The target is bacterial 2-amino-4-hydroxy-6-hydroxymethyldihydropteridine pyrophosphokinase.

Target sequence: MKNDNKLIAWISLGSNLGERLSYIKYGLKQLDEIFTDSKHSKIIETSALNAEGNLTPQPSYLNAVCCGIFYDKPEALLKKLNNIETSAGRNSMEKGKYMPRTLDLDILIIEKNGNLLITDTNELVLPHPRLLQRKFLLELLSELGFNLLRLEKKR

Starting minibinder sequence: SKELTKEQKEGLEVIDELFKFGRKLLKKDISEEEKEKVIKSIVKKLKDQGFDPEKVEEVEEILKKGKPHERILIILAIAQEVYLRIKNQ

A model of the two together, with the target as the first chain:
Amino acid sequence: MKNDNKLIAWISLGSNLGERLSYIKYGLKQLDEIFTDSKHSKIIETSALNAEGNLTPQPSYLNAVCCGIFYDKPEALLKKLNNIETSAGRNSMEKGKYMPRTLDLDILIIEKNGNLLITDTNELVLPHPRLLQRKFLLELLSELGFNLLRLEKKR
Amino acid sequence: SKELTKEQKEGLEVIDELFKFGRKLLKKDISEEEKEKVIKSIVKKLKDQGFDPEKVEEVEEILKKGKPHERILIILAIAQEVYLRIKNQ
Repeated sequence: MKNDNKLIAWISLGSNLGERLSYIKYGLKQLDEIFTDSKHSKIIETSALNAEGNLTPQPSYLNAVCCGIFYDKPEALLKKLNNIETSAGRNSMEKGKYMPRTLDLDILIIEKNGNLLITDTNELVLPHPRLLQRKFLLELLSELGFNLLRLEKKR
Repeated sequence: SKELTKEQKEGLEVIDELFKFGRKLLKKDISEEEKEKVIKSIVKKLKDQGFDPEKVEEVEEILKKGKPHERILIILAIAQEVYLRIKNQ
């Protein structure tokens, strides 16, 4: 383990299929096992919205945010998140279509060496585009003490 | 909670405007004329929200001339700050 691989990451959790609270709690427990000094936001319920912000017929979501320290590369973190989703019953039928999800885990933000990690690859886009769509994420991030202005104002 | 004050509603509208602008920037779905108009509106609303003039000037400069990722980050940062101020009202 090297200091060069120390990341602070913020992960969103969402569930709108099955026992939603159980899936969120499972995801949080799994994240506690991979993070050091993990913290959890409150869990909130939100309506399923399309890209224009209009209601859809899909079930409502339970949502949370988790942050913590991860001692490996962003790609390794992404792999671990995919494994957690798979263990929560995510399968190929859920991908690529508008379907309810047992557990969705997204990396919202990674901080490395006091700076936001900026990336835009086929596998990983950071900061996550959903941040420009979901005001409730601002609430959950601020509950965990995240302050984007502090990171952005590095001089 | 169930009923927001006028000030809280105005703050949420600023966040909505910032988010909409960010999305239009990402899609390159905005003319230079519309961009200038929206930036001026955001700047005025940030002043009305009580932001420090030096911070507002920095935000305006980044929105006008910043790299694409810099614009998105400042939009998110300002939206979060507005949100925090709403919670303190």

Every structure and effect on binding here comes from a computer model's assessment of the interface, not from measurement.

The first trial mutates the binder's Glu81 to Gln in helix 4, where the glutamate rests against the target's Leu149. The predicted effect is positive, and the mutation is kept. Gln81 hydrogen-bonds to the backbone of target Leu149 and Leu151, while binder Phe51 and Asp52 also reach that stretch. Unlike a carboxylate, an amide can donate hydrogen bonds, which probably suits this exposed backbone.

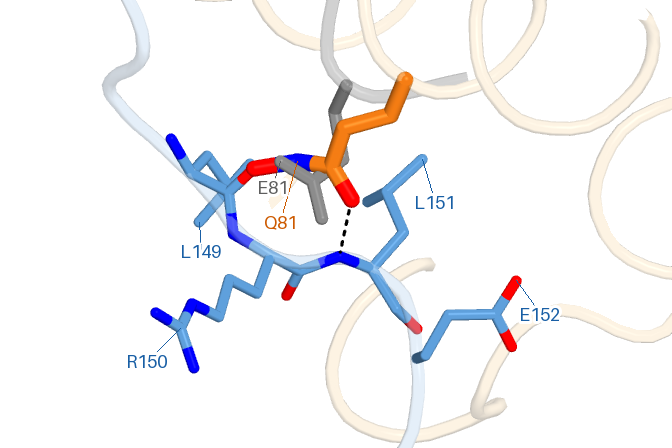
Glu81 to Gln, with the old side chain in gray, the new one in orange, and target Leu149, Arg150, Leu151 and Glu152 in blue. In every panel, a dashed line is a polar contact in that particular model; the text counts only contacts that most of the models share.

In helix 1, binder Ile15 leans on the target's Lys135. Changing Ile15 to Asp is expected to hurt binding. The aspartate finds no lasting partner and the binder shifts, so an opposite charge near the lysine apparently cannot replace the nonpolar contact.

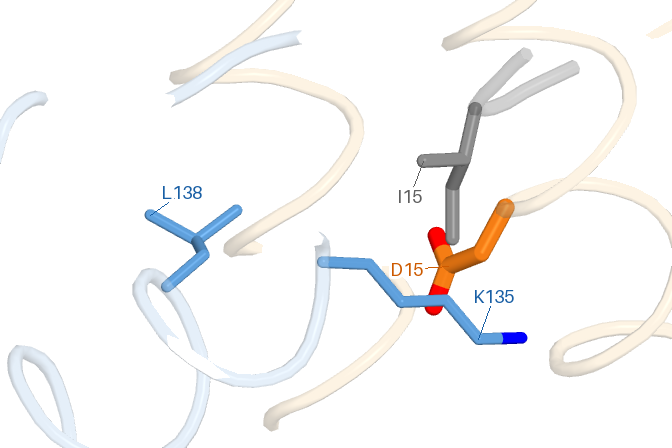
Ile15 to Asp, near target Lys135 and Leu138.

Next comes Ile72 to Trp, at a helix 4 position touching target Leu116, Ile118 and Pro127. The result is a large predicted loss. Tryptophan keeps Pro127 but trades the other two for target Leu132 as the binder moves, suggesting that the ring is too bulky for the original fit.

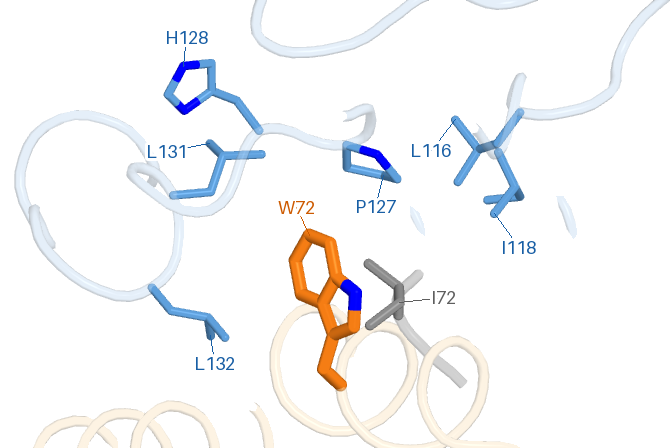
Ile72 to Trp, among target Leu116, Ile118, Pro127 and Leu132.

The binder's Arg23, in helix 1, lies against target Leu132 and hydrogen-bonds to its backbone. With Arg23 to Tyr, the variant outperforms the best design so far in silico and replaces it. Tyr23 contacts target Leu132 and Gln133. The binder resettles, its Lys55 forming a salt bridge with target Glu152 and its His69 reaching target Pro127, while its Leu12 and Ile15 leave target Lys135. A flat ring may cover this patch better than a flexible, charged chain.

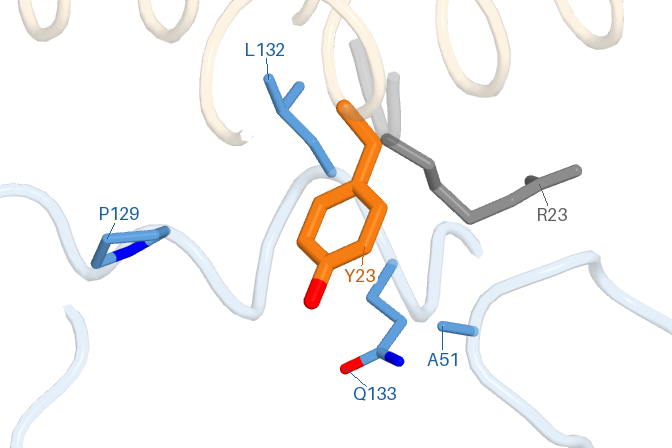
Arg23 to Tyr near target Pro129, Leu132 and Gln133, with the old binder overlaid on the new pose.

Val38 to Asn alters a helix 2 residue that has no stable contact with the target. It is predicted to be very damaging. Asparagine makes no such contact either, so the interface offers no direct explanation, though a polar residue here might unsettle the binder's own fold.

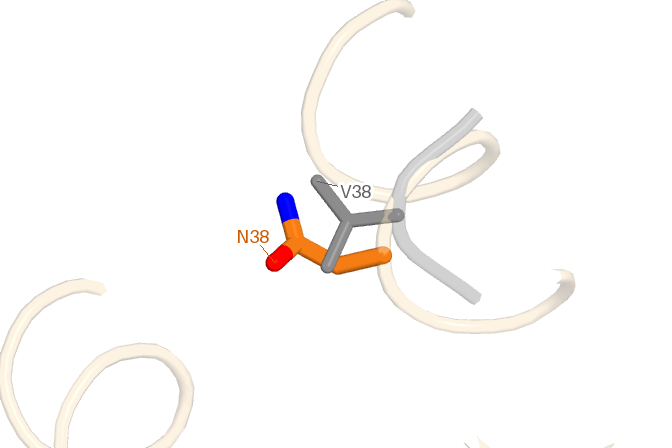
Val38 to Asn, with the old binder overlaid on the new pose and no target residue close enough to draw.

The following trial changes Phe19 to Tyr in helix 1, where the ring sits among target Leu131, Leu132 and Lys135. The predicted effect is strongly negative. Tyr19 loses Leu131, the binder shifts, and its Lys55 salt bridge breaks. The added hydroxyl is probably unwelcome in this largely nonpolar spot.

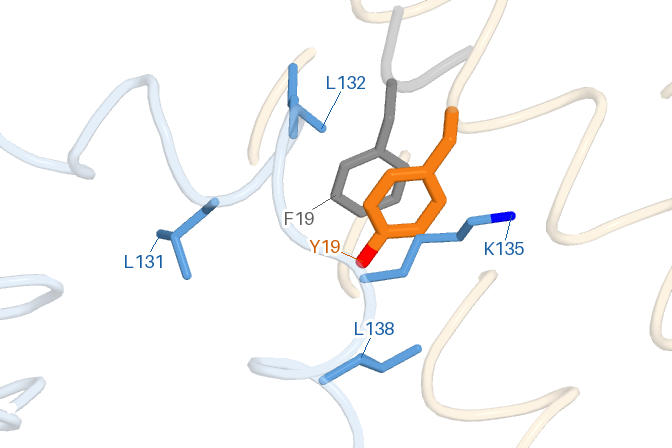
Phe19 to Tyr, beside target Leu131, Leu132, Lys135 and Leu138.

Binder Leu73, in helix 4, meets target Leu116, Pro127 and Leu148. Mutating Leu73 to Ile gives a design that underperforms badly in silico. Of those partners only Leu116 remains, and the pose changes. Isoleucine has the same volume but branches closer to the backbone, so shape seems to matter here.

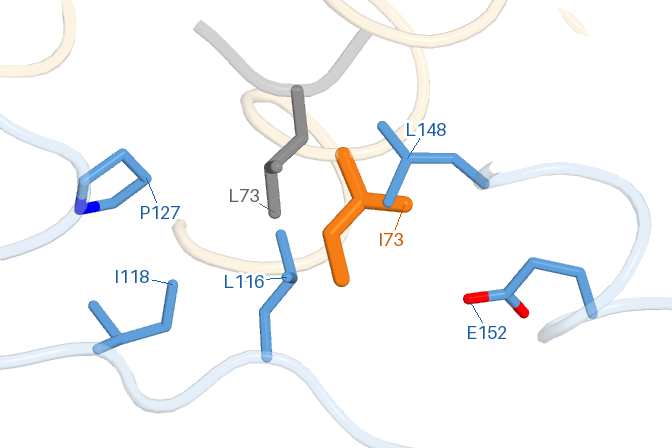
Leu73 to Ile, with target Leu116, Ile118, Pro127 and Leu148.

Leu26 to Glu replaces a helix 1 side chain that rests on target Pro129 and Leu132. This is expected to hurt considerably. Glutamate only grazes the pair, and binder Tyr23 loses its hold on that leucine, likely because a charge is a poor match for this hydrophobic surface.

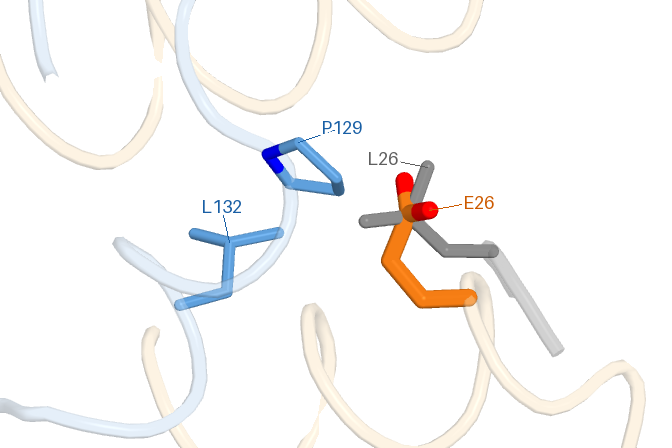
Leu26 to Glu, facing target Pro129 and Leu132.

The next trial combines Leu26 to Tyr, at that same site, with Tyr83 to Phe in helix 4, where the tyrosine touches target Leu138 and Glu139. The pair is predicted to be advantageous, and both mutations are carried forward. Tyr26 keeps only target Pro129, which binder Ile72 now reaches too, and Phe83 adds target Lys135. Better nonpolar packing may explain the gain, but neither mutation can be credited separately.

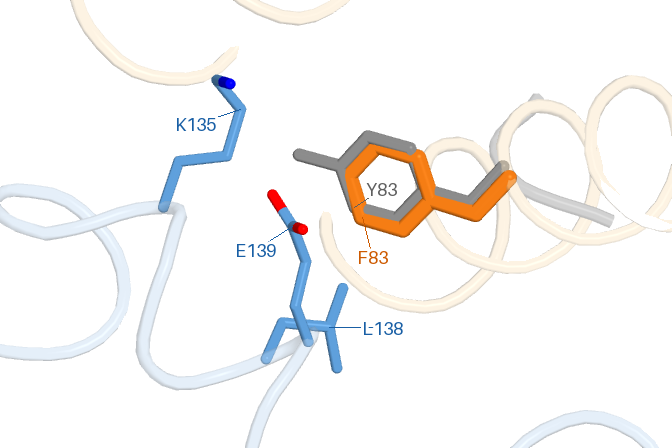
Tyr83 to Phe, alongside target Lys135, Leu138 and Glu139.

Leu73 to Ile is then tried on this updated design, in which the leucine contacts target Leu116 and Pro127. It brings a predicted loss. Isoleucine retains both partners, but binder His69 slips off target Pro127 and binder Phe83 off target Lys135. The altered branching may nudge the rest of helix 4.

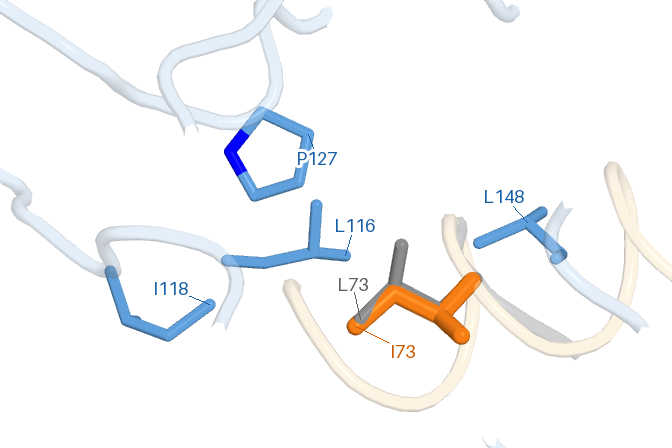
Leu73 to Ile, near target Leu116, Ile118, Pro127 and Leu148.

Binder Ile72 now nestles against target Pro127, Pro129 and Leu132. Ile72 to Met is predicted to be tolerated, with essentially no change, so the best design so far keeps isoleucine. Methionine reaches the same residues, suggesting that a flexible nonpolar chain of similar size can fill the same role.

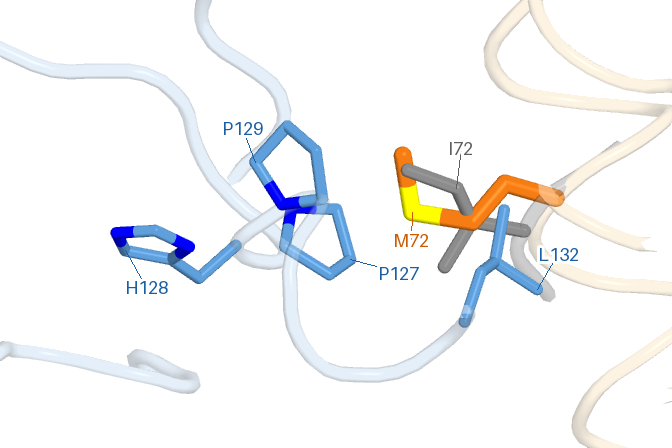
Ile72 to Met, among target Pro127, His128, Pro129 and Leu132.

Another trial pairs Tyr23 to Arg with Glu58 to Lys. The tyrosine covers target Leu132 and Gln133 and hydrogen-bonds to the latter, whereas the glutamate, in helix 3, has no consistent target partner. Together they produce a steep predicted loss. Arg23 returns to the backbone of target Leu132, binder Lys58 makes no lasting contact, and the binder moves, losing its Lys55 salt bridge. This trial alone cannot apportion the blame.

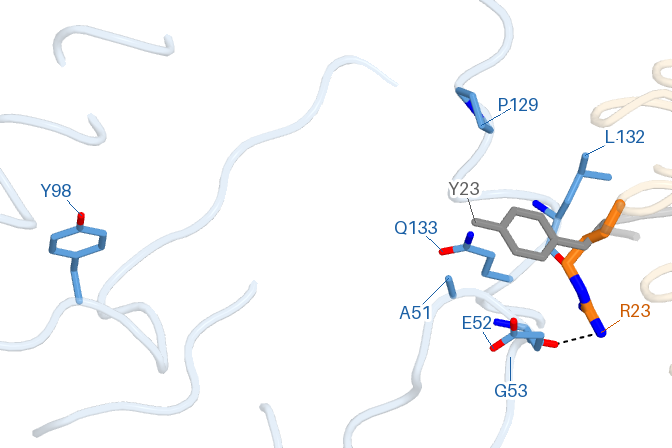
Tyr23 to Arg, with target residues including Pro129, Leu132 and Gln133.

Tyr23 to Arg by itself removes the same ring from target Leu132 and Gln133. The variant falls far short of the best design so far in silico, so this mutation is enough for a large loss. Arginine again holds Leu132 without Gln133, the Lys55 salt bridge disappears, and binder His69 and Ile72 leave target Pro127. The tyrosine appears to support contacts well beyond its own.

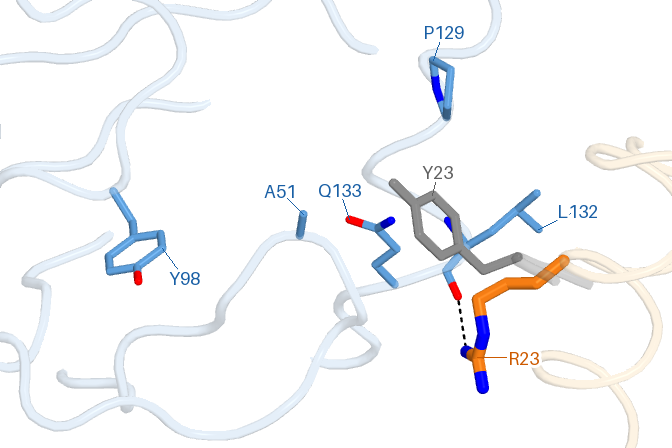
Tyr23 to Arg, near target Ala51, Tyr98, Pro129, Leu132 and Gln133.

Asp16 to Phe is tested together with Leu73 to Ile. The aspartate, in helix 1, forms a salt bridge with target Lys135, and the leucine touches target Leu116 and Pro127. The combination is predicted to be highly damaging. Phe16 has no steady partner, and Ile73 keeps only Leu116. Since Leu73 to Ile alone costs less on this design, removing the salt bridge plausibly adds to the harm.

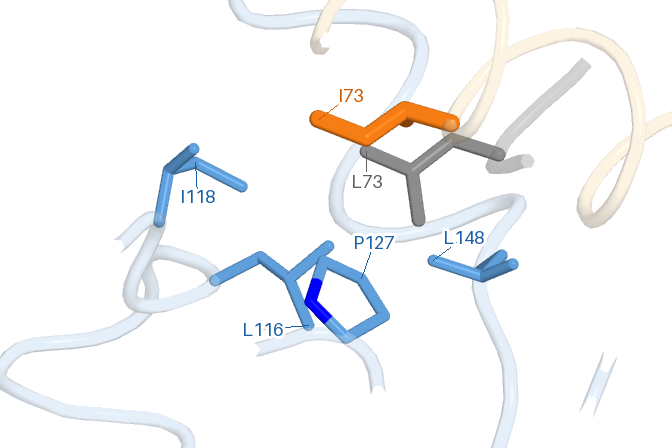
Leu73 to Ile, beside target Leu116, Ile118, Pro127 and Leu148.

His69 to Leu changes a helix 4 residue that spans target Ile118 and Pro127. Its predicted effect is sharply negative. Leucine reaches only Ile118, and binder Ile72 loses target Pro127 and Pro129. The histidine ring may provide a shape that greater hydrophobicity cannot replace.

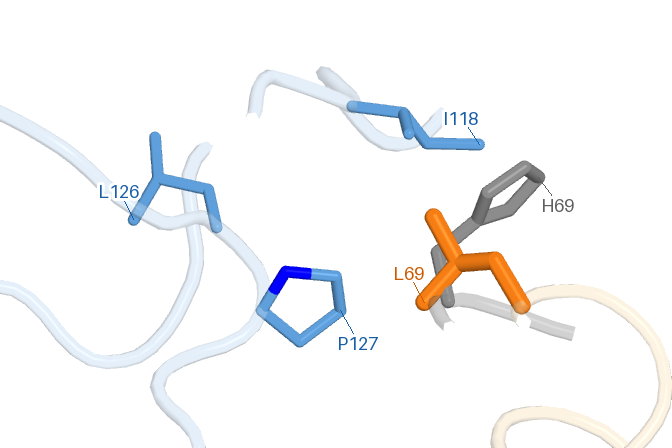
His69 to Leu, next to target Ile118, Leu126 and Pro127.

Phe19 to Tyr is tried on the best design so far, where the ring still lies among target Leu131, Leu132 and Lys135. It is expected to hurt greatly. Tyr19 again loses Leu131, and binder Ile72 comes away from target Pro127 and Pro129. The same result on two backgrounds strengthens the inference that the hydroxyl does not fit.

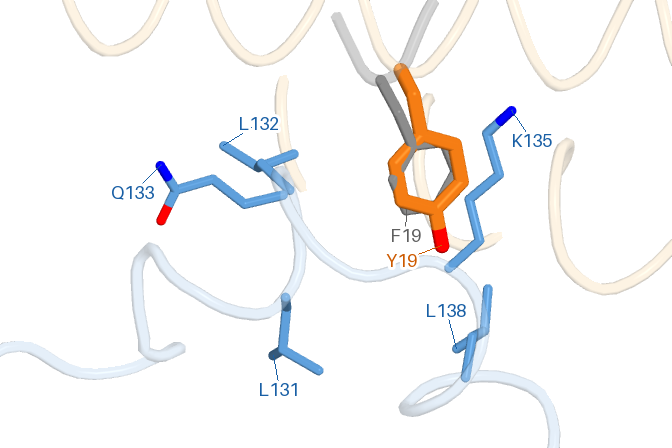
Phe19 to Tyr, with target Leu131, Leu132, Gln133, Lys135 and Leu138.

The best design overall carries Glu81 to Gln, Arg23 to Tyr, Leu26 to Tyr and Tyr83 to Phe. It far outperforms the starting design in silico, and its interface is predicted with confidence.

Final sequence: SKELTKEQKEGLEVIDELFKFGYKLYKKDISEEEKEKVIKSIVKKLKDQGFDPEKVEEVEEILKKGKPHERILIILAIAQQVFLRIKNQ

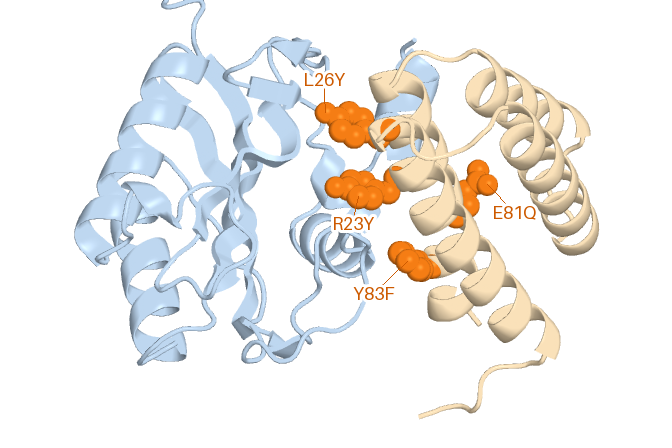
The final complex, with the target in pale blue, the binder in pale orange and the side chains that differ from the start as orange spheres.

For this target, the predictions favor a closely fitted, mostly nonpolar face built from binder helices 1 and 4. In helix 1, they prefer phenylalanine at 19 against target Leu131, Leu132 and Lys135, tyrosine at 23 against target Leu132 and Gln133, and an uncharged side chain at 26 over target Pro129. In helix 4, they prefer histidine at 69, a medium-sized hydrophobic residue such as isoleucine or methionine at 72, and leucine at 73, all gathered around target Pro127. Binder Ile75, Leu76 and Phe83 extend this face, although the first two are never varied and Phe83 is favored only jointly with Tyr26.

Polar residues complete the modelled interface. Binder Asp16 and Lys55 pair with target Lys135 and Glu152, respectively, and binder Gln80 hydrogen-bonds to target Ser142 and the backbone of target Phe146 and Leu148. Glutamine is favored over glutamate at binder position 81, though in the final model it simply rests on target Leu149.

The predictions argue against acidic residues at binder positions 15 and 26, an added hydroxyl at 19, arginine at 23, leucine at 69, tryptophan's bulk at 72 and isoleucine's branching at 73. They also disfavor asparagine at 38, even though that position lies away from the target.